The target was the AMMECR1 domain-containing protein from Eumetazoa, or possibly one domain of it: MNCYRNTNRQIVQHNGYKRRIISKDMAFYCFDMLASHLYRVKEPSRPHFTNDSFPLFVTWKIGHDRRLRGCIGTFSTMPLHAGLKEYTLSSALRDSRFAPITKDELANLHCSVSLLTNFEEGVNCVDWEIGVHGIRIEFYNEKGHKRTATYLPEVAKEQGWTQIQTIDSLLRKGGYKAPISPEMRNTVKVTRYQSEKVTVSYNEFMAAKQRPT

The starting antibody Fv, with its heavy (H:) and light (L:) chains each numbered sequentially, was: VH: EVQLQESGPSLVKPSQTLSLTCSVTGDSITSDIWSWIRKFPGNKLEYMGYIDSSGKTNYHPSLKSRISITRDTSKNQHYLQLSSVTTEDTATYYCANLNNGYWGEGTLVTVSA VL: DIVLTQSPATLSVTPGDSVSLSCRASQSVLEFLHWYQQKSHESPRLLIKYASILHSGIPSRFSGSGSGTDFTLSINSVETEDFGMYFCQQNLSRLRTFGGGTKLEIK

Here is the predicted structure of the unmutated complex.
């Protein structure tokens, strides 16, 4: 849970056929944007991949052991071109957990792009699959105030939680302070979603820049 | 208090489409998941499908080619259509909210020439 | 589909007897198992929710137990109004399923 909106799992085919949107070009664009900023040169030209809107996260990891170096994103939908530019720079330079990424670190970076997809209403609070789905809950607290809370797909699996334990943790995260009963859980509205993720290294980025069409 | 009531024809001819209305009072149909269930002669219950708060549907695979569940949020009603009926579709039809255990009164639909 | 198998199919008892009805699921439904009573010409009446929680307004002679795959509905001191059909229903999967029912009848 180091990035509150951490890296996500690869897409699972549900409801028959489903097109995969994510591509390495998105992560290459993030590297290009960061490198251009760090070297104070002209931004990359408009990318050729879709500019459709998605919730998204950009994650930087560093070194052989792939330590977290920055991770910022949004659950609000954003056009991909603007969103990837904004969150590339935010995650690299303005993640308050870390110092800004420097040009000396660039060669040791890995970039991940995560797009959130396939939002579905669950029929009950456990109508989602650990390791596949992230979830957002909506509930009323003990004072009658509407609250929401969200976990990314990897969280429950990394914590070793069951679906019930995950819901209870989310209720606490969202500020529910009373005892949690089965009746309370029945009132929780669950939205499940999936993510598409791609990761590239700096070496992959550099190889792709040098490759002719 | 949440109440559900089914309405529609009690007799349908083979090969026609069975059409039923569920009227809901005391709650909005956009706040939860609403199901159709039927009970055959001999007391066997069959889950037919549901419509969720966003209007998305899910149907039992055995009925998928013949079933449609739709809604009208302004009337707070949802609807069952079952096409190409046979005498084997004779049953009492219920609308329900199974998360809370709310059921309509049920309506017997007989499929007969 | 998750298959729910109820036993016995028919249970003949005298008022005042205590009885247990069984529901077995083909795979775990956790605690997402509900019990209904249905009398002739009536809608199903929810008795027990989430395996063991007595629904509001249901007499305390009814109780439920179990989790996972094996569930029991118990009636302590059967009364004459208790005769009828009893169904279990799993509420875990998107496509809910029902047991075949147990008929509780007077001996």
């Amino acid at each position: 849970m180091n990035c509150y909106r951490n890296t996500n799992r690869q897409i699972v085919q549900h409801n028959g056929y489903k097109r995969r949107i994510i591509s390495k070009d998105m992560a290459f664009y993030c590297f290009d944007m960061l490198a251009s900023h760090l070297y104070r040169v002209k931004e990359p030209s408009r990318p050729h991949f879709t500019n459709d809107s998605f919730p998204l996260f950009v994650t930087w990891k560093i070194g052989h052991d792939r330590r977290l170096r920055g991770c910022i994103g949004t659950f609000s939908t954003m056009p991909l071109h603007a969103g990837l530019k904004e969150y590339t720079l935010s995650s690299a330079l303005r993640d308050s957990r870390f110092a800004p990424i420097t040009k000396d670190e660039l060669a040791n970076l890995h970039c991940s792009v995560s797009l959130l997809t396939n939002f579905e209403e669950g029929v009950n609070c456990v109508d989602w699959e650990i390791g596949v789905h992230g979830i957002r809950i909506e509930f009323y607290n003990e004072k009658g105030h509407k609250r929401t809370a969200t976990y990314l797909p990897e969280v429950a699996k990394e914590q070793g939680w069951t679906q019930i334990q995950t819901i209870d943790s989310l209720l606490r995260k969202g500020g529910y302070k009373a005892p949690i009963s089965p009746e309370m859980r029945n009132t929780v509205k669950v939205t499940r979603y999936q993510s598409e993720k791609v990761t590239v290294s700096y070496n992959e980025f550099m190889a792709a820049k040098q490759r002719p069409t | 208090e949440v109440q559900l009531q089914e309405s529609g024809p009690s007799l349908v001819k083979p090969s026609q489409t069975l059409s039923l209305t569920c009227s809901v009072t005391g709650d909005s149909i956009t706040s939860d998941i609403w199901s159709w269930i039927r009970k055959f002669p001999g007391n066997k219950l069959e889950y037919m499908g549901y419509i969720d708060s966003s209007g998305k549907t899910n149907y039992h695979p055995s009925l998928k080619s013949r079933i449609s569940i739709t809604r009208d949020t302004s009337k707070n009603q949802h609807y069952l259509q079952l096409s190409s009926v046979t005498t084997e579709d004779t049953a009492t039809y219920y609308c329900a909210n199974l998360n809370n255990g709310y059921w309509g009164e049920g309506t017997l639909v007989t499929v007969s020439a | 589909d998750i298959v729910l198998t109820q036993s016995p199919a028919t249970l003949s008892v005298t008022p005042g007897d205590s009885v247990s009805l069984s529901c077995r699921a083909s795979q775990s439904v956790l605690e997402f198992l509900h019990w209904y009573q249905q009398k002739s010409h009536e809608s199903p009446r929810l008795l027990i929710k989430y395996a063991s929680i007595l629904h509001s307004g249901i007499p305390s002679r009814f109780s439920g137990s179990g989790s996972g795959t094996d569930f029991t509905l118990s009636i302590n001191s059967v009364e004459t109004e208790d005769f009828g059909m009893y169904f279990c229903q799993q509420n875990l999967s998107r496509l809910r399923t029902f047991g075949g029912g147990t008929k509780l009848e007077i001996k």

Every structure and outcome here came from computation, not from measured binding.

The first variant changed L:Tyr50 to Asn and L:Arg96 to Ile. The tyrosine, in CDR-L2, had rested against target Pro182 and hydrogen-bonded to Asn186, while the arginine, in CDR-L3, had touched target Val123. Computed binding went down sharply, and the starting design remained the parent sequence. The variant could not be placed reliably on the target, so its contacts were unknown, and neither edit could be singled out.

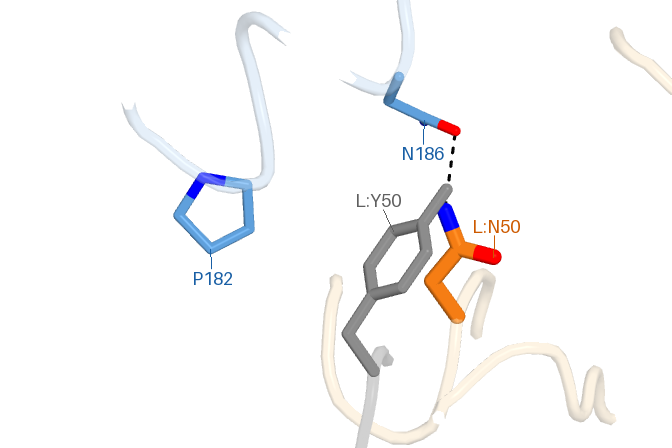
L:Tyr50 to Asn beside target Pro182 and Asn186, with the old side chain gray, the new one orange and the target's residues blue. In every panel, a dashed line is a polar contact in that particular model; a bond that most other predictions lack is treated as absent in the text.

Next came L:Tyr50 to Met with L:Leu92 to Lys in CDR-L3, where the leucine's backbone had hydrogen-bonded to target Asn124. The pair was predicted to bind better and became the parent sequence. L:Met50 lay against target Asn186 without the tyrosine's hydrogen bond, which was evidently dispensable here. L:Lys92 kept the backbone bond and also reached target Val126. Its long aliphatic stem may have added useful nonpolar contact, though the edits were not separated.

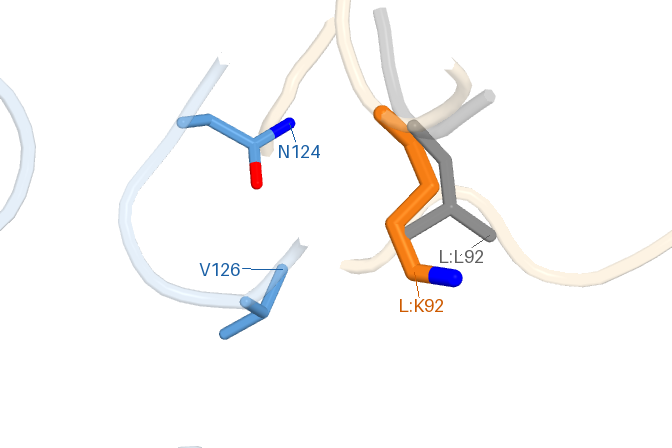
L:Leu92 to Lys, with target Asn124 and Val126.

H:Asp52 to Asn altered a CDR-H2 residue that had pressed against target Glu121, one negative charge beside another. This variant ranked higher and was carried forward. The asparagine still touched Glu121, so the likely benefit was removing repulsion while keeping the shape. Elsewhere, H:Asn99 gained a backbone hydrogen bond to target Asn186 and L:Met50 reached Pro182, while H:Ile33 lost contact with Glu121.

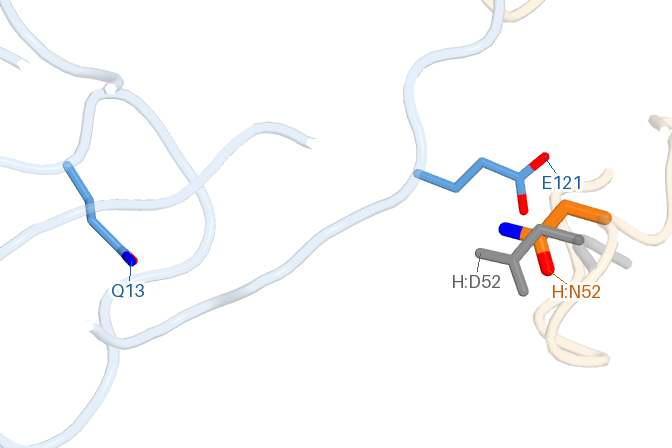
H:Asp52 to Asn, with target Gln13 and Glu121.

L:Arg96 to Pro replaced a side chain that now both touched target Val123 and hydrogen-bonded to its backbone. The edit was expected to hurt and was dropped. Proline made no lasting target contact, and the newly gained H:Asn99 and L:Met50 contacts disappeared, although L:Arg94 found a hydrogen bond to the backbone of target Glu121. Losing the arginine's reach and hydrogen-bond donors probably loosened the hold on this target loop.

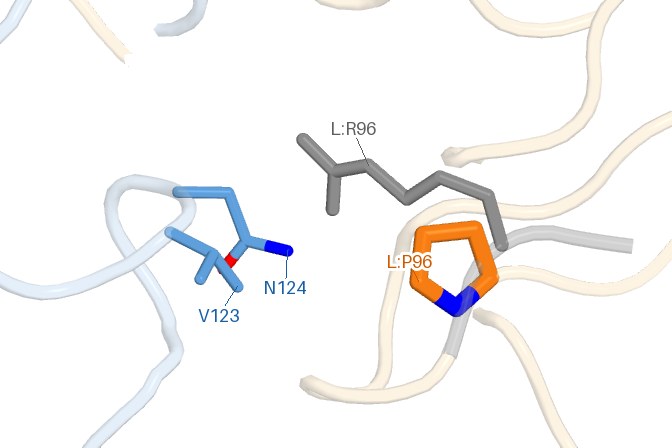
L:Arg96 to Pro, with target Val123 and Asn124.

Another variant combined H:Ser54 to Lys with L:Met50 to Leu. The serine had only grazed target Glu121, and the methionine had covered Pro182 and Asn186. Computed binding was essentially unchanged, so the parent sequence stood. The lysine stayed marginal and formed no salt bridge. The leucine touched Asn186 but not Pro182, and H:Asn99 lost its bond to Asn186. These small losses were apparently tolerated or offset.

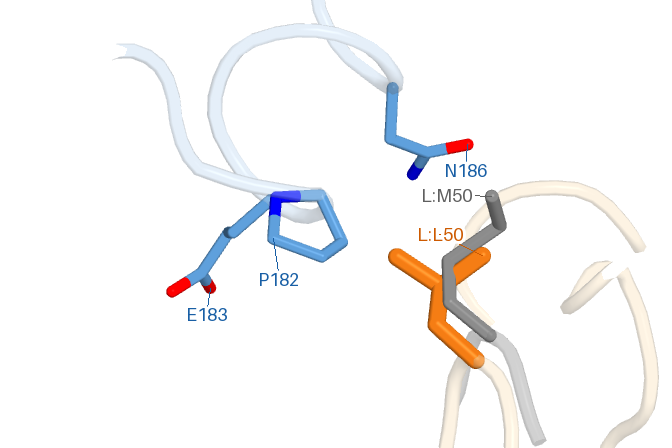
L:Met50 to Leu, with target Pro182, Glu183 and Asn186.

H:Asn52 to Ser was paired with L:Arg94 to Lys. The asparagine had touched target Glu121. The arginine, in CDR-L3, had formed salt bridges with target Glu120 and Asp127 and leaned on Val123, despite the like charge of nearby Arg192. The variant ranked lower and was set aside. H:Ser52 and the backbone of H:Ser54 both hydrogen-bonded to Glu121, but L:Lys94, still touching Val123, bridged only to Asp127. Lysine's compact charged tip may have been unable to span both acids as arginine's broad guanidinium had.

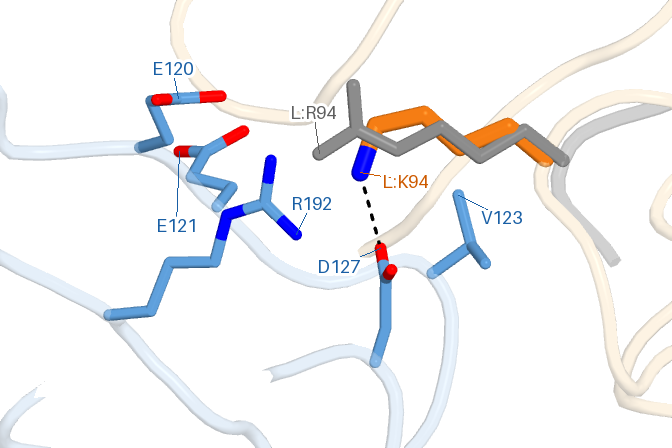
L:Arg94 to Lys, with target Glu120, Glu121, Val123, Asp127 and Arg192.

L:Asn91 to Asp and L:Arg96 to Asn were then tried together in CDR-L3. The old residues had hydrogen-bonded to target Asn124, through the backbone of L:Asn91, and to the backbone of Val123, respectively. By the model, this variant was far less likely to bind, and it was not kept. No dependable binding geometry emerged. Shortening the arginine and adding negative charge near an acidic target loop were both plausible causes.

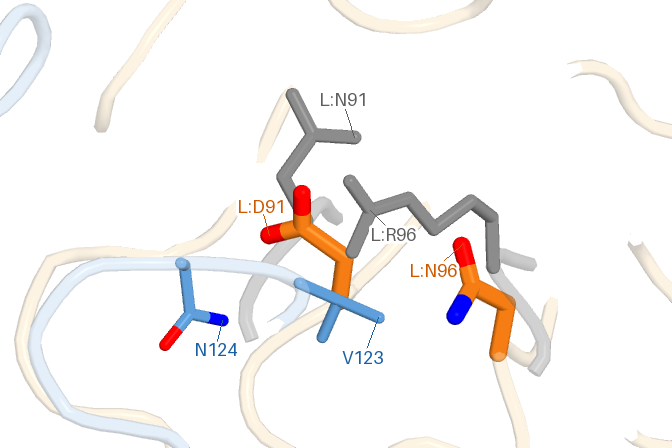
L:Asn91 to Asp and L:Arg96 to Asn, with target Val123 and Asn124.

H:Ser31 to Ala and L:Ile53 to Val each trimmed a side chain. The serine, in CDR-H1, had hydrogen-bonded through its backbone to target Lys189, and the isoleucine, in CDR-L2, by now lay against target Glu183. Computed binding went up, making this the parent sequence. Both contacts survived, and L:Glu31 gained a salt bridge with target Arg185. A subtle adjustment of fit may have helped, but the edited residues' own contacts did not explain the gain.

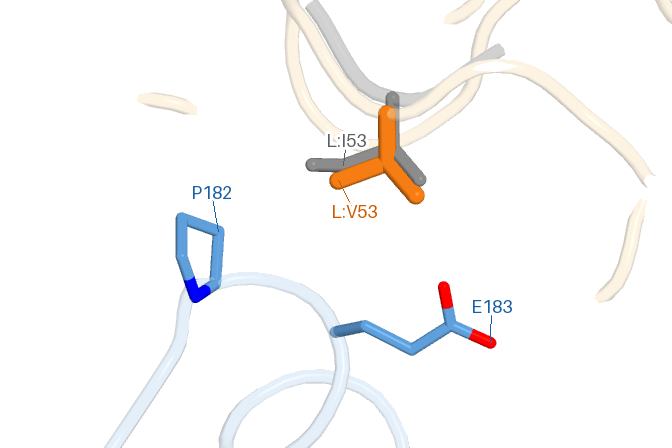
L:Ile53 to Val, with target Pro182 and Glu183.

H:Ala31 to Asp accompanied L:Arg96 to Lys, changing the residues bonded to target Lys189 and to the backbone of Val123. The combination was predicted to bind worse and was discarded. The aspartate kept the backbone bond without adding a salt bridge. The lysine only brushed Val123, and H:Asn99 also lost its hydrogen bond to that residue's backbone. This suggested that positive charge alone could not replace L:Arg96, although the aspartate might have contributed.

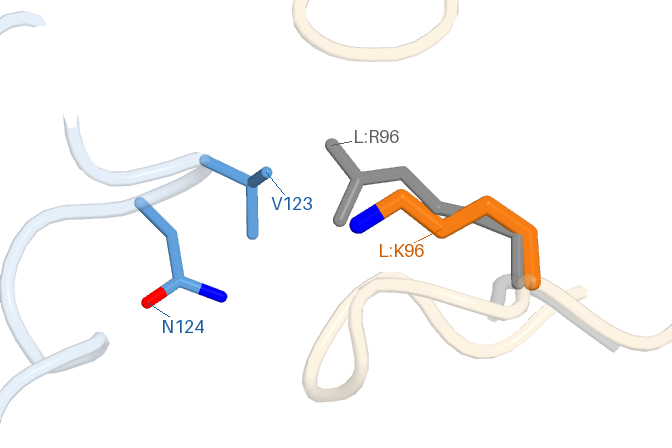
L:Arg96 to Lys, with target Val123 and Asn124.

L:Phe32 to Gly was combined with L:Asn91 to Asp. The phenylalanine, in CDR-L1, had spread across target Asn124, Cys125 and Val126, beside the asparagine's backbone bond to Asn124. This variant ranked far lower, leaving the parent sequence in place. Its position on the target was too uncertain to assign contacts. Glycine presumably removed a broad packing surface, but the aspartate, shared with an earlier steep drop, was equally suspect.

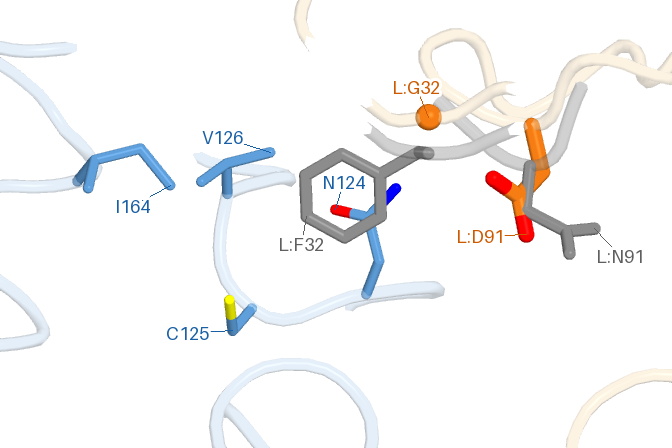
L:Asn91 to Asp and L:Phe32 to Gly, overlaid on the parent sequence's pose, with target Asn124, Cys125, Val126 and Ile164.

L:Arg94 to Thr, made alone, replaced the residue linking target Glu120 and Asp127 beside Val123. Computed binding went down, and the arginine stayed. Threonine still touched Val123 but made neither salt bridge. L:Arg96 also lost its hold on Val123, and H:Asp32 its salt bridge with target Lys189. The arginine's attraction to the acids therefore seemed to outweigh any repulsion from target Arg192, and perhaps steadied the wider interface.

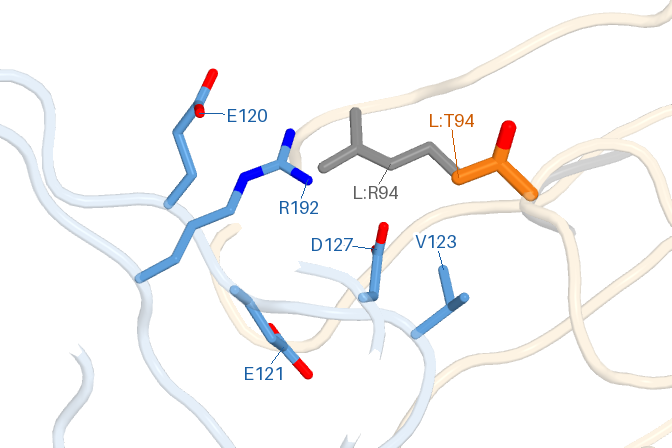
L:Arg94 to Thr, with target Glu120, Glu121, Val123, Asp127 and Arg192.

H:Tyr50 to Ile and L:Val53 to Tyr changed residues that had touched target Val123 and Glu183, respectively. The variant ranked about level with the parent sequence, which was retained. H:Ile50 scarcely reached Val123, L:Tyr53 lay against Glu183, and the salt bridge from H:Asp32 to target Lys189 was lost. Either both positions tolerated a change in size, or opposing effects cancelled.

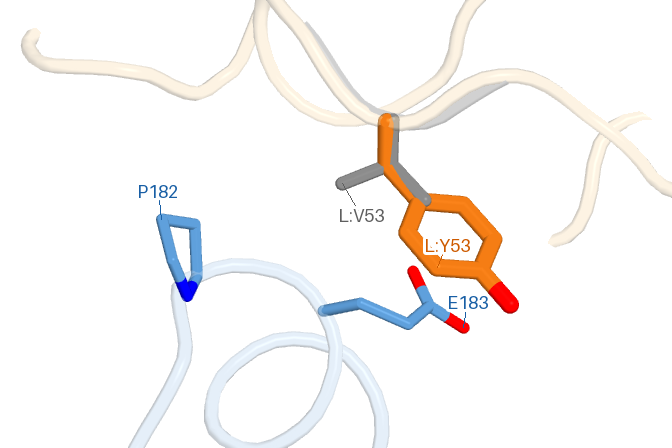
L:Val53 to Tyr, with target Pro182 and Glu183.

L:Phe32 to Tyr and L:Arg96 to Tyr replaced the ring lying over target Asn124 to Val126 and the side chain bonded to Val123. Together they were expected to hurt greatly, and neither was adopted. The binder shifted on the target. L:Tyr32 kept Asn124 and Val126 but lost Cys125, and L:Tyr96 touched Val123 without a hydrogen bond. H:Asn99 lost its bonds to target Val123 and Asn186, and L:Leu30 left Val126. The added hydroxyl, the missing guanidinium or both may have forced the shift.

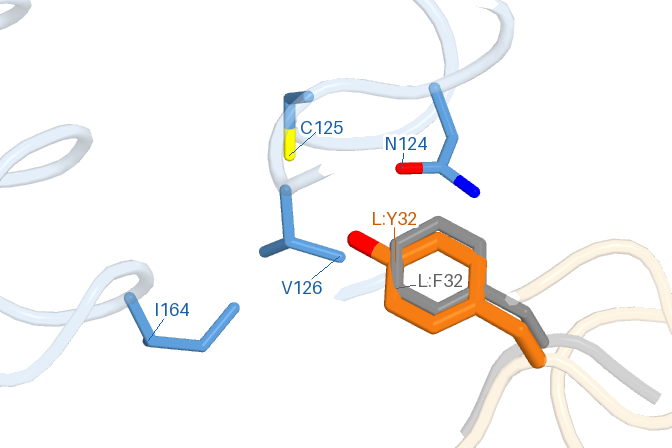
L:Phe32 to Tyr, with the parent sequence overlaid on the variant's pose and target Asn124, Cys125, Val126 and Ile164 drawn.

H:Ser53 to Arg altered a CDR-H2 residue that had hydrogen-bonded to target Glu121 through both backbone and side chain. Computed binding hardly moved, and the serine was kept. The arginine preserved the backbone bond, formed salt bridges with target Glu121 and Glu138, and touched Lys189. These extra contacts brought no clear gain, perhaps because desolvating and ordering a long charged side chain offset them.

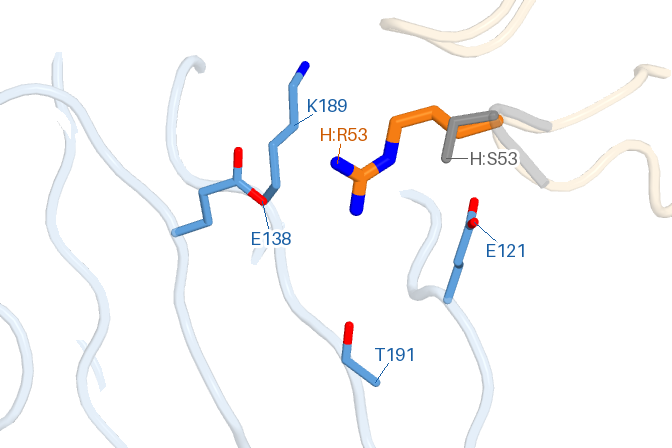
H:Ser53 to Arg, with target Glu121, Glu138, Lys189 and Thr191.

L:Phe32 to Leu was tried with L:Arg94 to His, at the residues covering target Asn124 to Val126 and bridging Glu120 and Asp127. The model made this variant less likely to bind, so the parent sequence held. Leucine touched only Asn124. Histidine retained Val123 and hydrogen-bonded to Asp127, but made no salt bridge. Reduced packing and lost charge pairing could each have contributed.

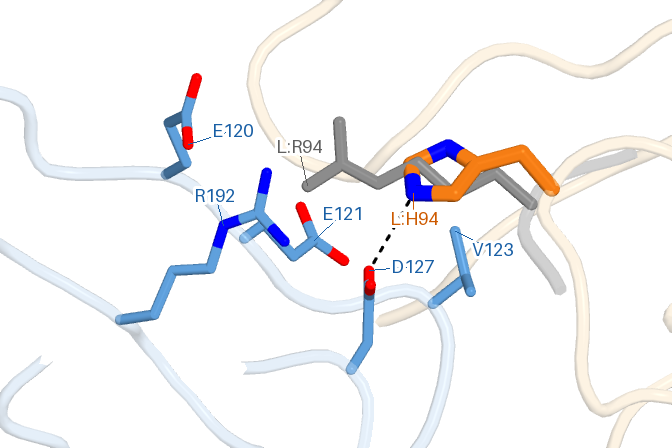
L:Arg94 to His, with target Glu120, Glu121, Val123, Asp127 and Arg192.

The best design overall carried H:Ser31 to Ala, H:Asp52 to Asn, L:Tyr50 to Met, L:Ile53 to Val and L:Leu92 to Lys. It had a confidently modelled interface and was predicted to bind far better than the starting design: VH: EVQLQESGPSLVKPSQTLSLTCSVTGDSITADIWSWIRKFPGNKLEYMGYINSSGKTNYHPSLKSRISITRDTSKNQHYLQLSSVTTEDTATYYCANLNNGYWGEGTLVTVSA VL: DIVLTQSPATLSVTPGDSVSLSCRASQSVLEFLHWYQQKSHESPRLLIKMASVLHSGIPSRFSGSGSGTDFTLSINSVETEDFGMYFCQQNKSRLRTFGGGTKLEIK

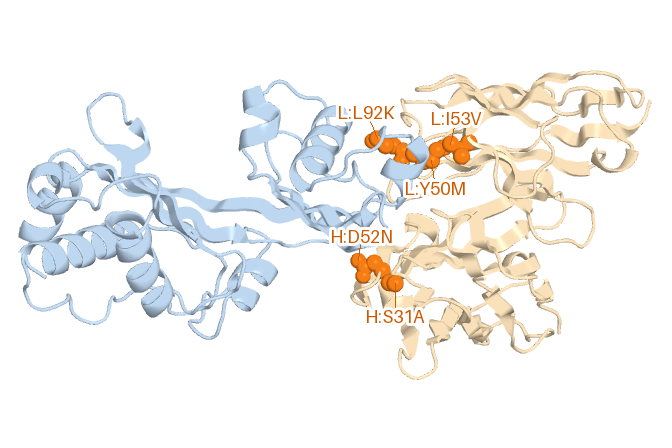
The whole final complex, with the target pale blue, the binder pale orange and side chains differing from the start as orange spheres.

The predictions favored a close hold on the target loop from Glu120 to Asp127. That meant keeping L:Arg94 to pair with Glu120 and Asp127, and L:Arg96 to bond with the backbone of Val123. Every variant replacing either ranked lower, even with lysine, and single edits supported both. Beside target Glu121, neutral H:Asn52 was preferred to an acid. H:Asn99 and the backbones of L:Asn91 and L:Lys92 supplied further hydrogen bonds to the loop. The flat, nonpolar L:Phe32 over target Asn124 to Val126 looked worth keeping, and aspartate at L:91 worth avoiding, though both positions were changed only alongside other edits.

At the target helix bearing Pro182 and Asn186, the predictions accepted a nonpolar methionine or leucine at L:50, flanked in the best design by salt bridges from L:Lys49 to target Glu183 and from L:Glu31 to target Arg185. H:50, H:53, H:54 and L:53 appeared more permissive, but adding positive charge at H:53 or H:54 brought no evident benefit. Overall, the predictions favored preserving both CDR-L3 arginines and keeping negative charge away from the acidic loop over simply adding contacts.